# Side-chain replacements in a minibinder against a Phascolarctobacterium faecium acyltransferase

The target was an acyltransferase from Phascolarctobacterium faecium. Its site comprised helices near the N-terminus and a nearby loop, with hydrophobic side chains flanked by arginines.

Target sequence: MMRFKRLWWTIRLCMIGDSMKRADYVRTRDIYGFVGKNVSIMPRIVPLYSKLIKLNDNVRIASNVTFLTHDGINYMLNNCSRTQKKFKERIGCIEIGKNTFIGSGSTILYDVKIGENVIVGANSFVNHDLPSNGIYAGVPARKIGDYTYYVNKRIQEEEKGLIATTEHNQSLTVDEIITAWKLFYDKRNSEK

Starting binder, 87 residues in three helices: GKARMIATLSRLLHPIGVVIADNRAADPNPSKKNAEFFAHMDRTIPRLQDLRARARAATEDEIPALRAELERRVAEVGKQFVGPDAS

The predicted pose of the binder on its target:
Amino acid sequence: MMRFKRLWWTIRLCMIGDSMKRADYVRTRDIYGFVGKNVSIMPRIVPLYSKLIKLNDNVRIASNVTFLTHDGINYMLNNCSRTQKKFKERIGCIEIGKNTFIGSGSTILYDVKIGENVIVGANSFVNHDLPSNGIYAGVPARKIGDYTYYVNKRIQEEEKGLIATTEHNQSLTVDEIITAWKLFYDKRNSEK
Amino acid sequence: GKARMIATLSRLLHPIGVVIADNRAADPNPSKKNAEFFAHMDRTIPRLQDLRARARAATEDEIPALRAELERRVAEVGKQFVGPDAS
């Protein structure tokens, strides 16, 4: 039964510690409609109607992202005394273009296409298409920047030592911690 | 090892709870098969919680046996409720 498969797949994803290996499992079992190469899926709960979700190459889905492929509004409408119409469950697709990052805690509604080279900020609500080459955030999500400009600025900030970085070992050296706090206070300490 | 076992169990318990709650809410008058599934998971969740507690108290030498128990309990869910192609 479909609901038991969703539980089983969720259990399996919980037992996979690496988010990219988790995406490989999703791809090889055809759990989503499509999962490209070099995809990272942090969430362990398999969304309902996951076949309606496509993740293209180099898509990264951060923690606690929710895909909403449907709604239950029909159940409320069908209990209204004002209509003889019996409404069916509404569903819709979600497609995410290549080289796109979806920030932690964001919600993506059905009938949404997110383009290529997109950054979606944390805790965003995406209820409409997001064109390629943009940075989006908010409730609802709206464009807050340009993708290419962000990349160029990030290159300069790293070259100039203006942002704290690490090699991503999920632990920091003492020096990395000291540098991070120094940069934090340097930015805030300005002459008036 | 021990830290990885405990992390696996902790990451497993919450999502299982969420999906079970969703399935139960959608099925207030379950069929016999579905009722058996919910009863099985009601027994399994406390056993996984106990297994996590035992892993916290265990020595590293004891962890392989606890991991084998985890794998067996997960396989039981797959075999009983998903069928022979569970993998």
């Amino acid at each position: 039964m479909m609901r038991f498969k969703r539980l089983w797949w969720t259990i399996r994803l919980c037992m996979i510690g690496d988010s990219m290996k988790r995406a490989d499992y999703v791809r090889t079992r055809d759990i989503y409609g499509f999962v490209g190469k070099n995809v990272s899926i942090m969430p362990r709960i398999v969304p309902l109607y996951s076949k309606l979700i496509k993740l293209n190459d180099n898509v990264r889905i951060a923690s606690n992202v929710t895909f909403l492929t449907h709604d239950g509004i029909n159940y409320m409408l069908n209990n209204c005394s004002r209509t003889q119409k019996k409404f069916k469950e509404r569903i819709g697709c979600i497609e995410i273009g290549k080289n796109t990052f979806i920030g932690s805690g964001s919600t993506i509604l059905y009938d949404v296409k997110i383009g290529e080279n997109v950054i979606v900020g944390a805790n965003s609500f995406v209820n409409h298409d997001l064109p390629s080459n943009g940075i989006y955030a908010g409730v609802p999500a709206r464009k807050i920047g340009d993708y290419t400009y962000y990349v160029n600025k990030r290159i300069q900030e790293e070259e100039k030592g203006l942002i704290a970085t690490t090699e991503h070992n999920q632990s920091l050296t003492v020096d990395e911690i000291i540098t991070a706090w120094k940069l934090f206070y340097d930015k805030r300490n300005s002459e008036k | 090892g021990k830290a990885r076992m405990i992390a696996t169990l902790s990451r497993l318990l919450h999502p299982i709870g969420v999906v079970i709650a969703d399935n139960r809410a959608a099925d207030p008058n379950p069929s016999k098969k579905n009722a058996e599934f919910f009863a099985h998971m009601d027994r399994t969740i406390p056993r996984l919680q106990d297994l996590r507690a035992r892993a916290r108290a265990a020595t590293e030498d004891e962890i392989p046996a606890l991991r084998a128990e985890l794998e067996r309990r997960v396989a039981e869910v797959g075999k009983q409720f998903v069928g022979p192609d569970a993998s």

All structures and outcomes here were computed predictions, and no affinity was measured. Each step was compared with the baseline, the best design up to that point.

Step 1. Carrying I20M, the binder was greatly improved in predicted binding over the start. Both Ile20 and Met20, in binder helix 1, packed against target Leu7, so the contacts alone did not explain the gain. The flexible, unbranched methionine may have fitted that leucine better. Met20 entered the baseline.

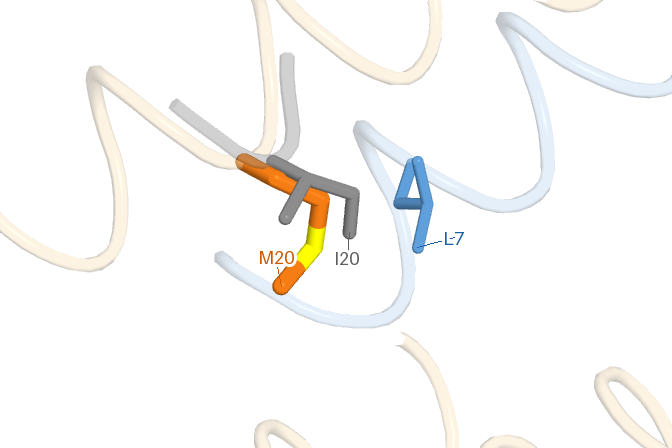
I20M beside target Leu7, with the old side chain gray, the new one orange and the target residue blue. Only one of the repeated predictions is pictured each time, with dashes for its possible hydrogen bonds; the discussion ignores those that don't recur across predictions.

Step 2. Where M5L+R11H+F81L was made, predicted affinity climbed. In helix 1, binder Arg11 had lain close to the like-charged target Arg44, whereas His11 hydrogen-bonded to it. In helix 3, Phe81 had only grazed target Phe4, while Leu81 rested against Phe4 and Trp8. Position 5 made no lasting contact in either form. Reduced repulsion and closer packing were both plausible causes, but neither was isolated. All three replacements were carried forward.

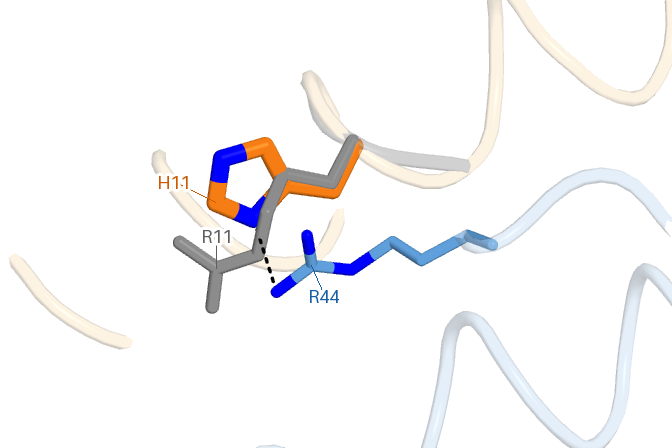
R11H with target Arg44.

Step 3. With L12D swapped in, the binder ended up weaker in the prediction. Leu12 in helix 1 had covered target Ile11 and Cys14, but Asp12 found no stable partner, probably because a carboxylate is costly to bury against nonpolar side chains. The binder also lost its hydrogen bond to target Arg44 and its salt bridge to Arg3. Leu12 was retained.

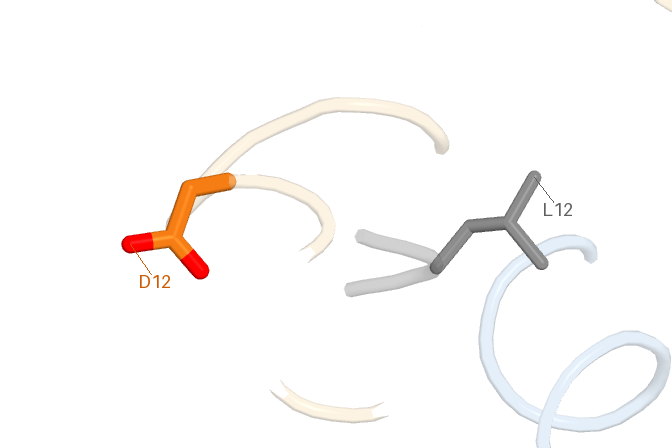
L12D, with the old binder laid onto the new pose.

Step 4. Variant A86S+S87Q behaved in the model as a binder equivalent to the baseline. In the binder's terminal loop, position 86 only brushed target Trp8 in either form. Ser87 had skimmed target Arg12 and Arg29, and Gln87 made a backbone hydrogen bond with Arg29, to no evident benefit. Neither replacement was kept.

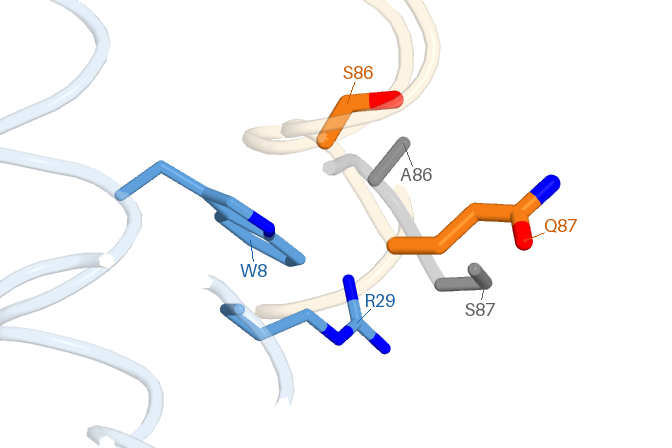
A86S+S87Q with target Trp8 and Arg29.

Step 5. Carrying F37N, the binder was improved in computed binding. Phe37 in helix 2 had contacted target Phe4 and Leu7, while Asn37 reached only Phe4. Among other shifts, binder Leu81 gained contact with target Leu7, and Val82 with Trp8. Removing the bulky ring may have let neighbouring side chains settle against the target. Asn37 joined the baseline.

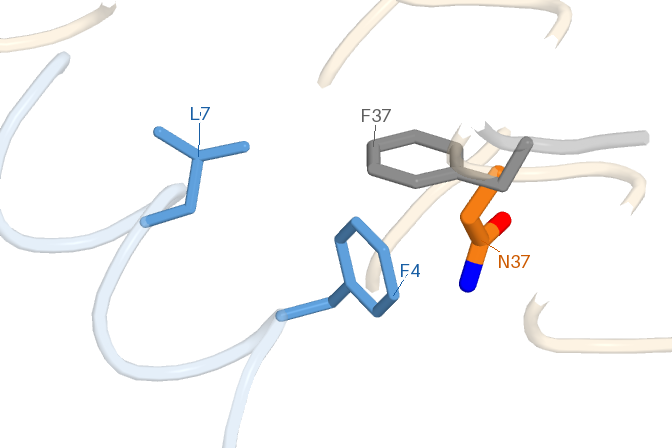
F37N with target Phe4 and Leu7.

Step 6. Where M20K was made, predicted affinity slipped. Binder Met20 had sat against target Leu7, which Lys20 scarcely reached. Lysine is also long and flexible, so its charge was the likely liability beside this hydrophobic residue. Met20 stayed.

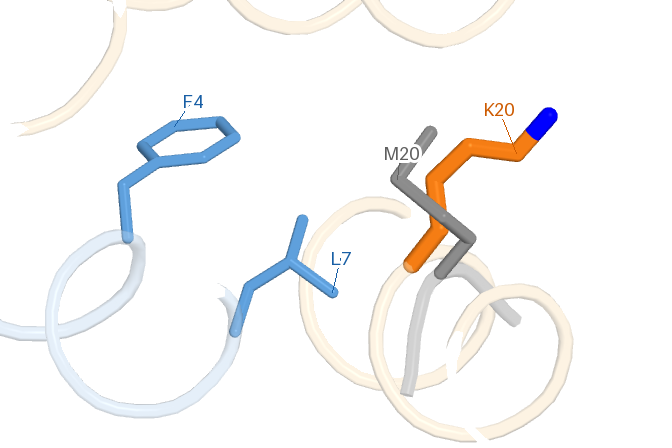
M20K with target Phe4 and Leu7.

Step 7. With L12D+F38G+L70A swapped in, the binder ended up far weaker in the prediction. Binder Leu12 had packed against target Ile11 and Cys14, Phe38 against Phe4, and Leu70 against Met15. The variant could not be placed reliably, leaving its contacts unknown. Stripping hydrophobic surface from all three helices probably undermined the interface. L12D had already been unfavorable alone, but the shares of the other two were unresolved. The baseline stood.

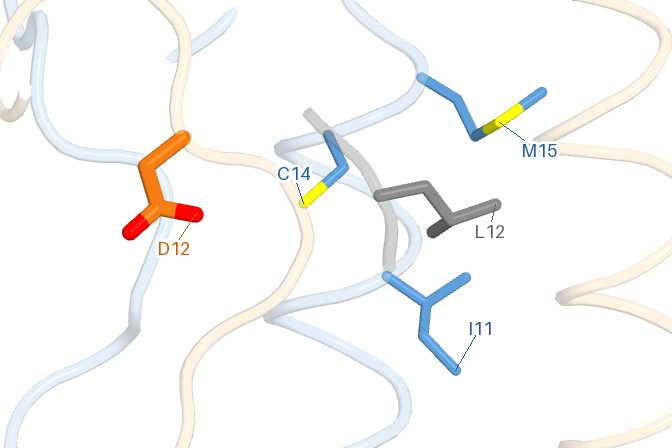
L12D with target Ile11, Cys14 and Met15, the variant laid onto the earlier design's pose.

Step 8. Variant V82M was predicted to bind about as well as the baseline. Val82 in helix 3 had touched target Trp8, and the longer Met82 reached Lys5 as well. The added contact brought no clear advantage, and Val82 was kept.

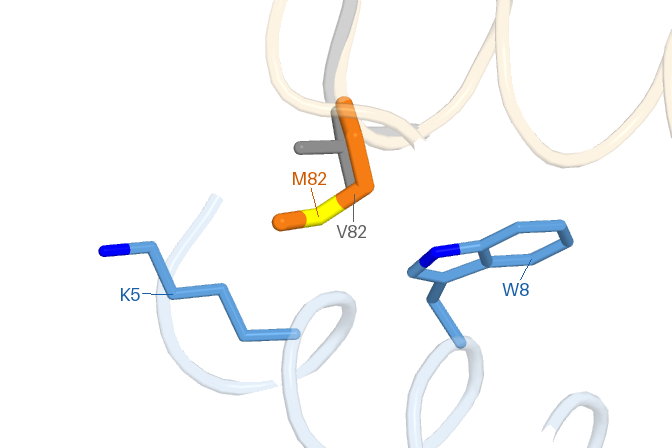
V82M with target Lys5 and Trp8.

Step 9. Carrying L5M+P15G, the binder was improved in modelled binding. Position 5 returned to methionine, still without a persistent contact. Pro15 in helix 1 had pressed against target Cys14 and Ile45, whereas Gly15 only grazed Thr10 and Ile45. Binder His11, Leu12 and Val74 gained contacts with target Cys14, Met15 and Ile11, respectively. Removing proline, which distorts helices, may have allowed closer seating, although P15G was not tested alone. Both replacements were carried forward.

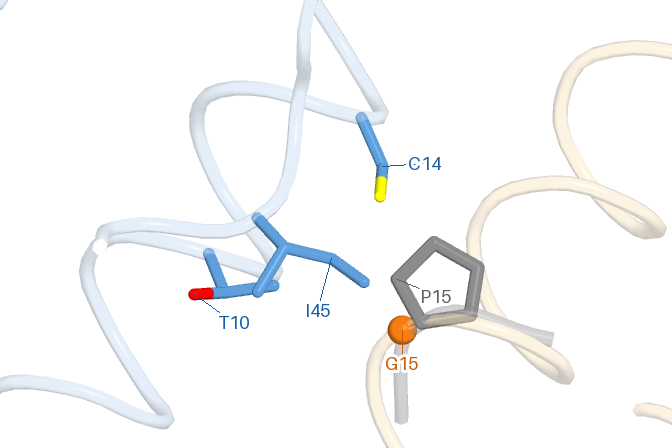
P15G with target Thr10, Cys14 and Ile45.

Step 10. Where F38I was made, predicted affinity was preserved. Ile38 in helix 2 met target Phe4 as Phe38 had, suggesting that this contact did not require an aromatic ring. The baseline kept Phe38.

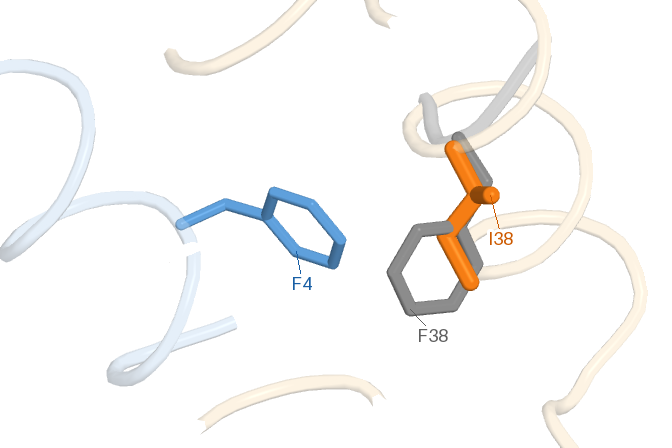
F38I with target Phe4.

Step 11. With I16M+F38L+V77M swapped in, the design was expected to bind much like the baseline. Ile16 in helix 1 had spanned target Leu7 and Ile11, while Met16 held only Ile11. Position 38 stayed on target Phe4, and position 77 in helix 3 moved from target Trp8 to Ile11. Binder Leu12 lost contact with target Met15, and Val74 with Ile11. The face remained hydrophobic, which may explain the tolerance. None of these replacements was adopted.

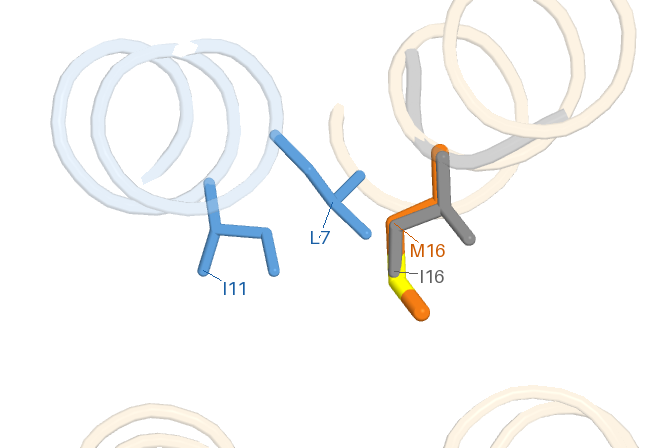
I16M with target Leu7 and Ile11.

Step 12. Variant N23D behaved as the baseline's equal in the prediction. Asn23 in helix 1 had packed against target Arg3 and hydrogen-bonded to its backbone, while Asp23 kept only the packing. A negative charge near the target's arginines may have offset the lost bond. Asn23 remained.

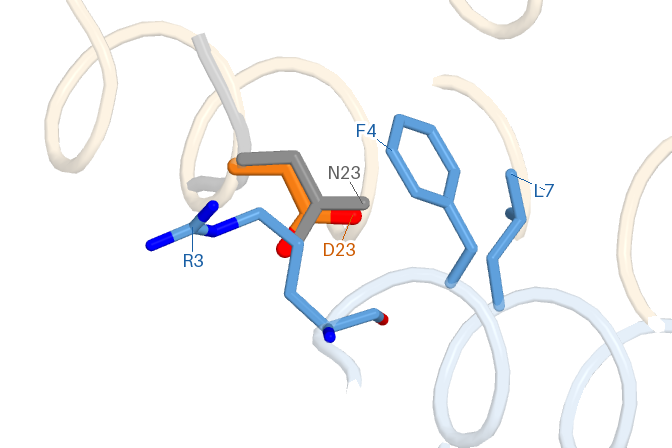
N23D with target Arg3, Phe4 and Leu7.

Step 13. Carrying D22E+N23D+V82M, the binder was essentially unchanged in predicted binding. In helix 1, Glu22 preserved the salt bridge that Asp22 had made with target Arg6. Binder Asp23 also paired with Arg6 but gave up the hydrogen bond to Arg3. Met82 again added contact with target Lys5, while binder Ile16 lost target Leu7. Gains and losses apparently balanced, and the baseline was kept.

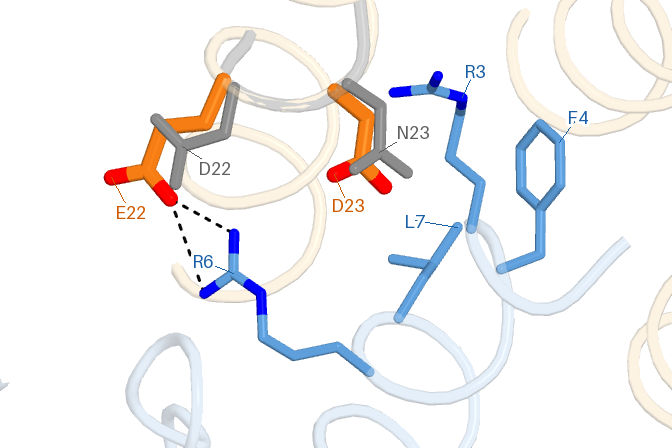
D22E+N23D with target Arg3, Phe4, Arg6 and Leu7.

Step 14. Where M20W+L81I+S87V was made, computed affinity slipped. Unlike Met20, binder Trp20 hardly engaged target Leu7. Ile81 maintained the contacts of Leu81 with target Phe4, Leu7 and Trp8. Ser87 had formed backbone hydrogen bonds with target Tyr25 and Arg29, and Val87 kept only the first. Binder Ile16, Asn23 and Val77 also lost packing. The indole may have been too bulky for position 20, but the cause was not isolated. The variant was set aside.

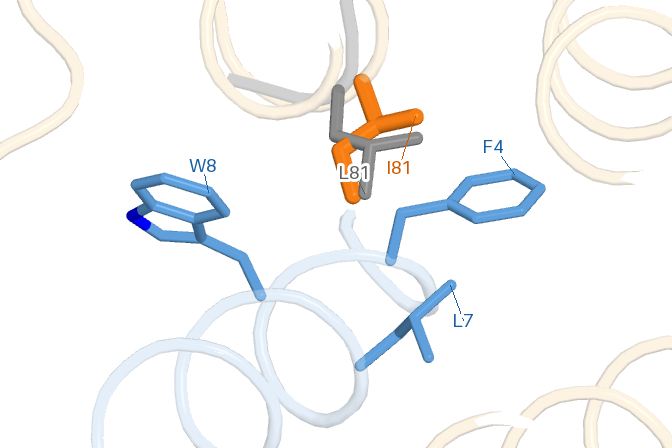
L81I with target Phe4, Leu7 and Trp8.

Step 15. With N37I+F38L swapped in, the binder ended up level with the baseline in the model. Both helix 2 positions contacted target Phe4 before and after, while binder Val77 lost target Trp8. This suggested that the benefit of Asn37 had come from being smaller than phenylalanine more than from being polar. Neither replacement was kept.

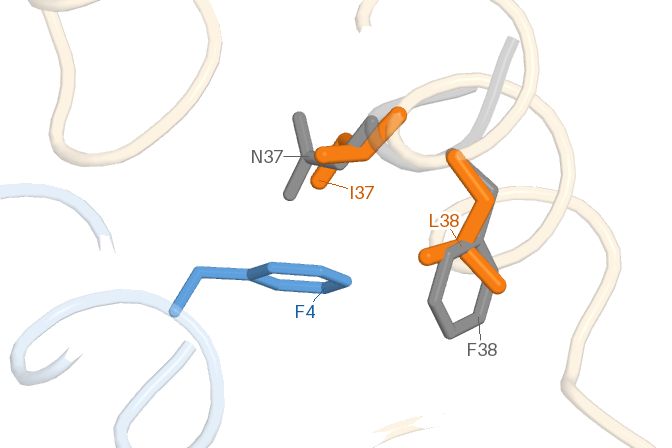
N37I+F38L with target Phe4.

The best design was the baseline set in step 9, which differed from the start by R11H+P15G+I20M+F37N+F81L. Its predicted binding was far better than that of the start, and its interface was modelled with confidence.

Final sequence: GKARMIATLSHLLHGIGVVMADNRAADPNPSKKNAENFAHMDRTIPRLQDLRARARAATEDEIPALRAELERRVAEVGKQLVGPDAS

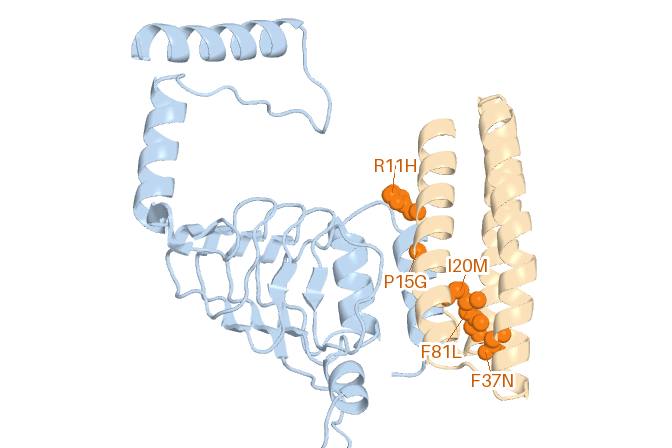
The final complex, with the target pale blue, the binder pale orange and side chains that differ from the start as orange spheres.

Overall, the predictions favored a hydrophobic binder face over target Phe4, Leu7, Trp8, Ile11, Cys14 and Met15. The clearest preferences were for methionine at binder position 20, against Leu7, and for a nonpolar side chain such as leucine at 12, against Ile11 and Cys14. Binder Ile16, Val19, Met41, Leu70, Val74 and Leu81 supplied much of the remaining face. Beside target Phe4, position 37 did better with a side chain smaller than phenylalanine, while 38 accepted phenylalanine, isoleucine or leucine.

At the rim, the favored design placed an acid at 22 opposite target Arg6 and a polar residue at 23 opposite Arg3. It also had histidine in place of arginine at 11, near target Arg44, and glycine in place of proline at 15, although these two and Leu81 were supported only in combinations. The predictions argued against charge at 12 or 20 and, less directly, against tryptophan at 20 or trimming several hydrophobic anchors together. Extra peripheral contacts at 82 and 87 offered no clear predicted gain.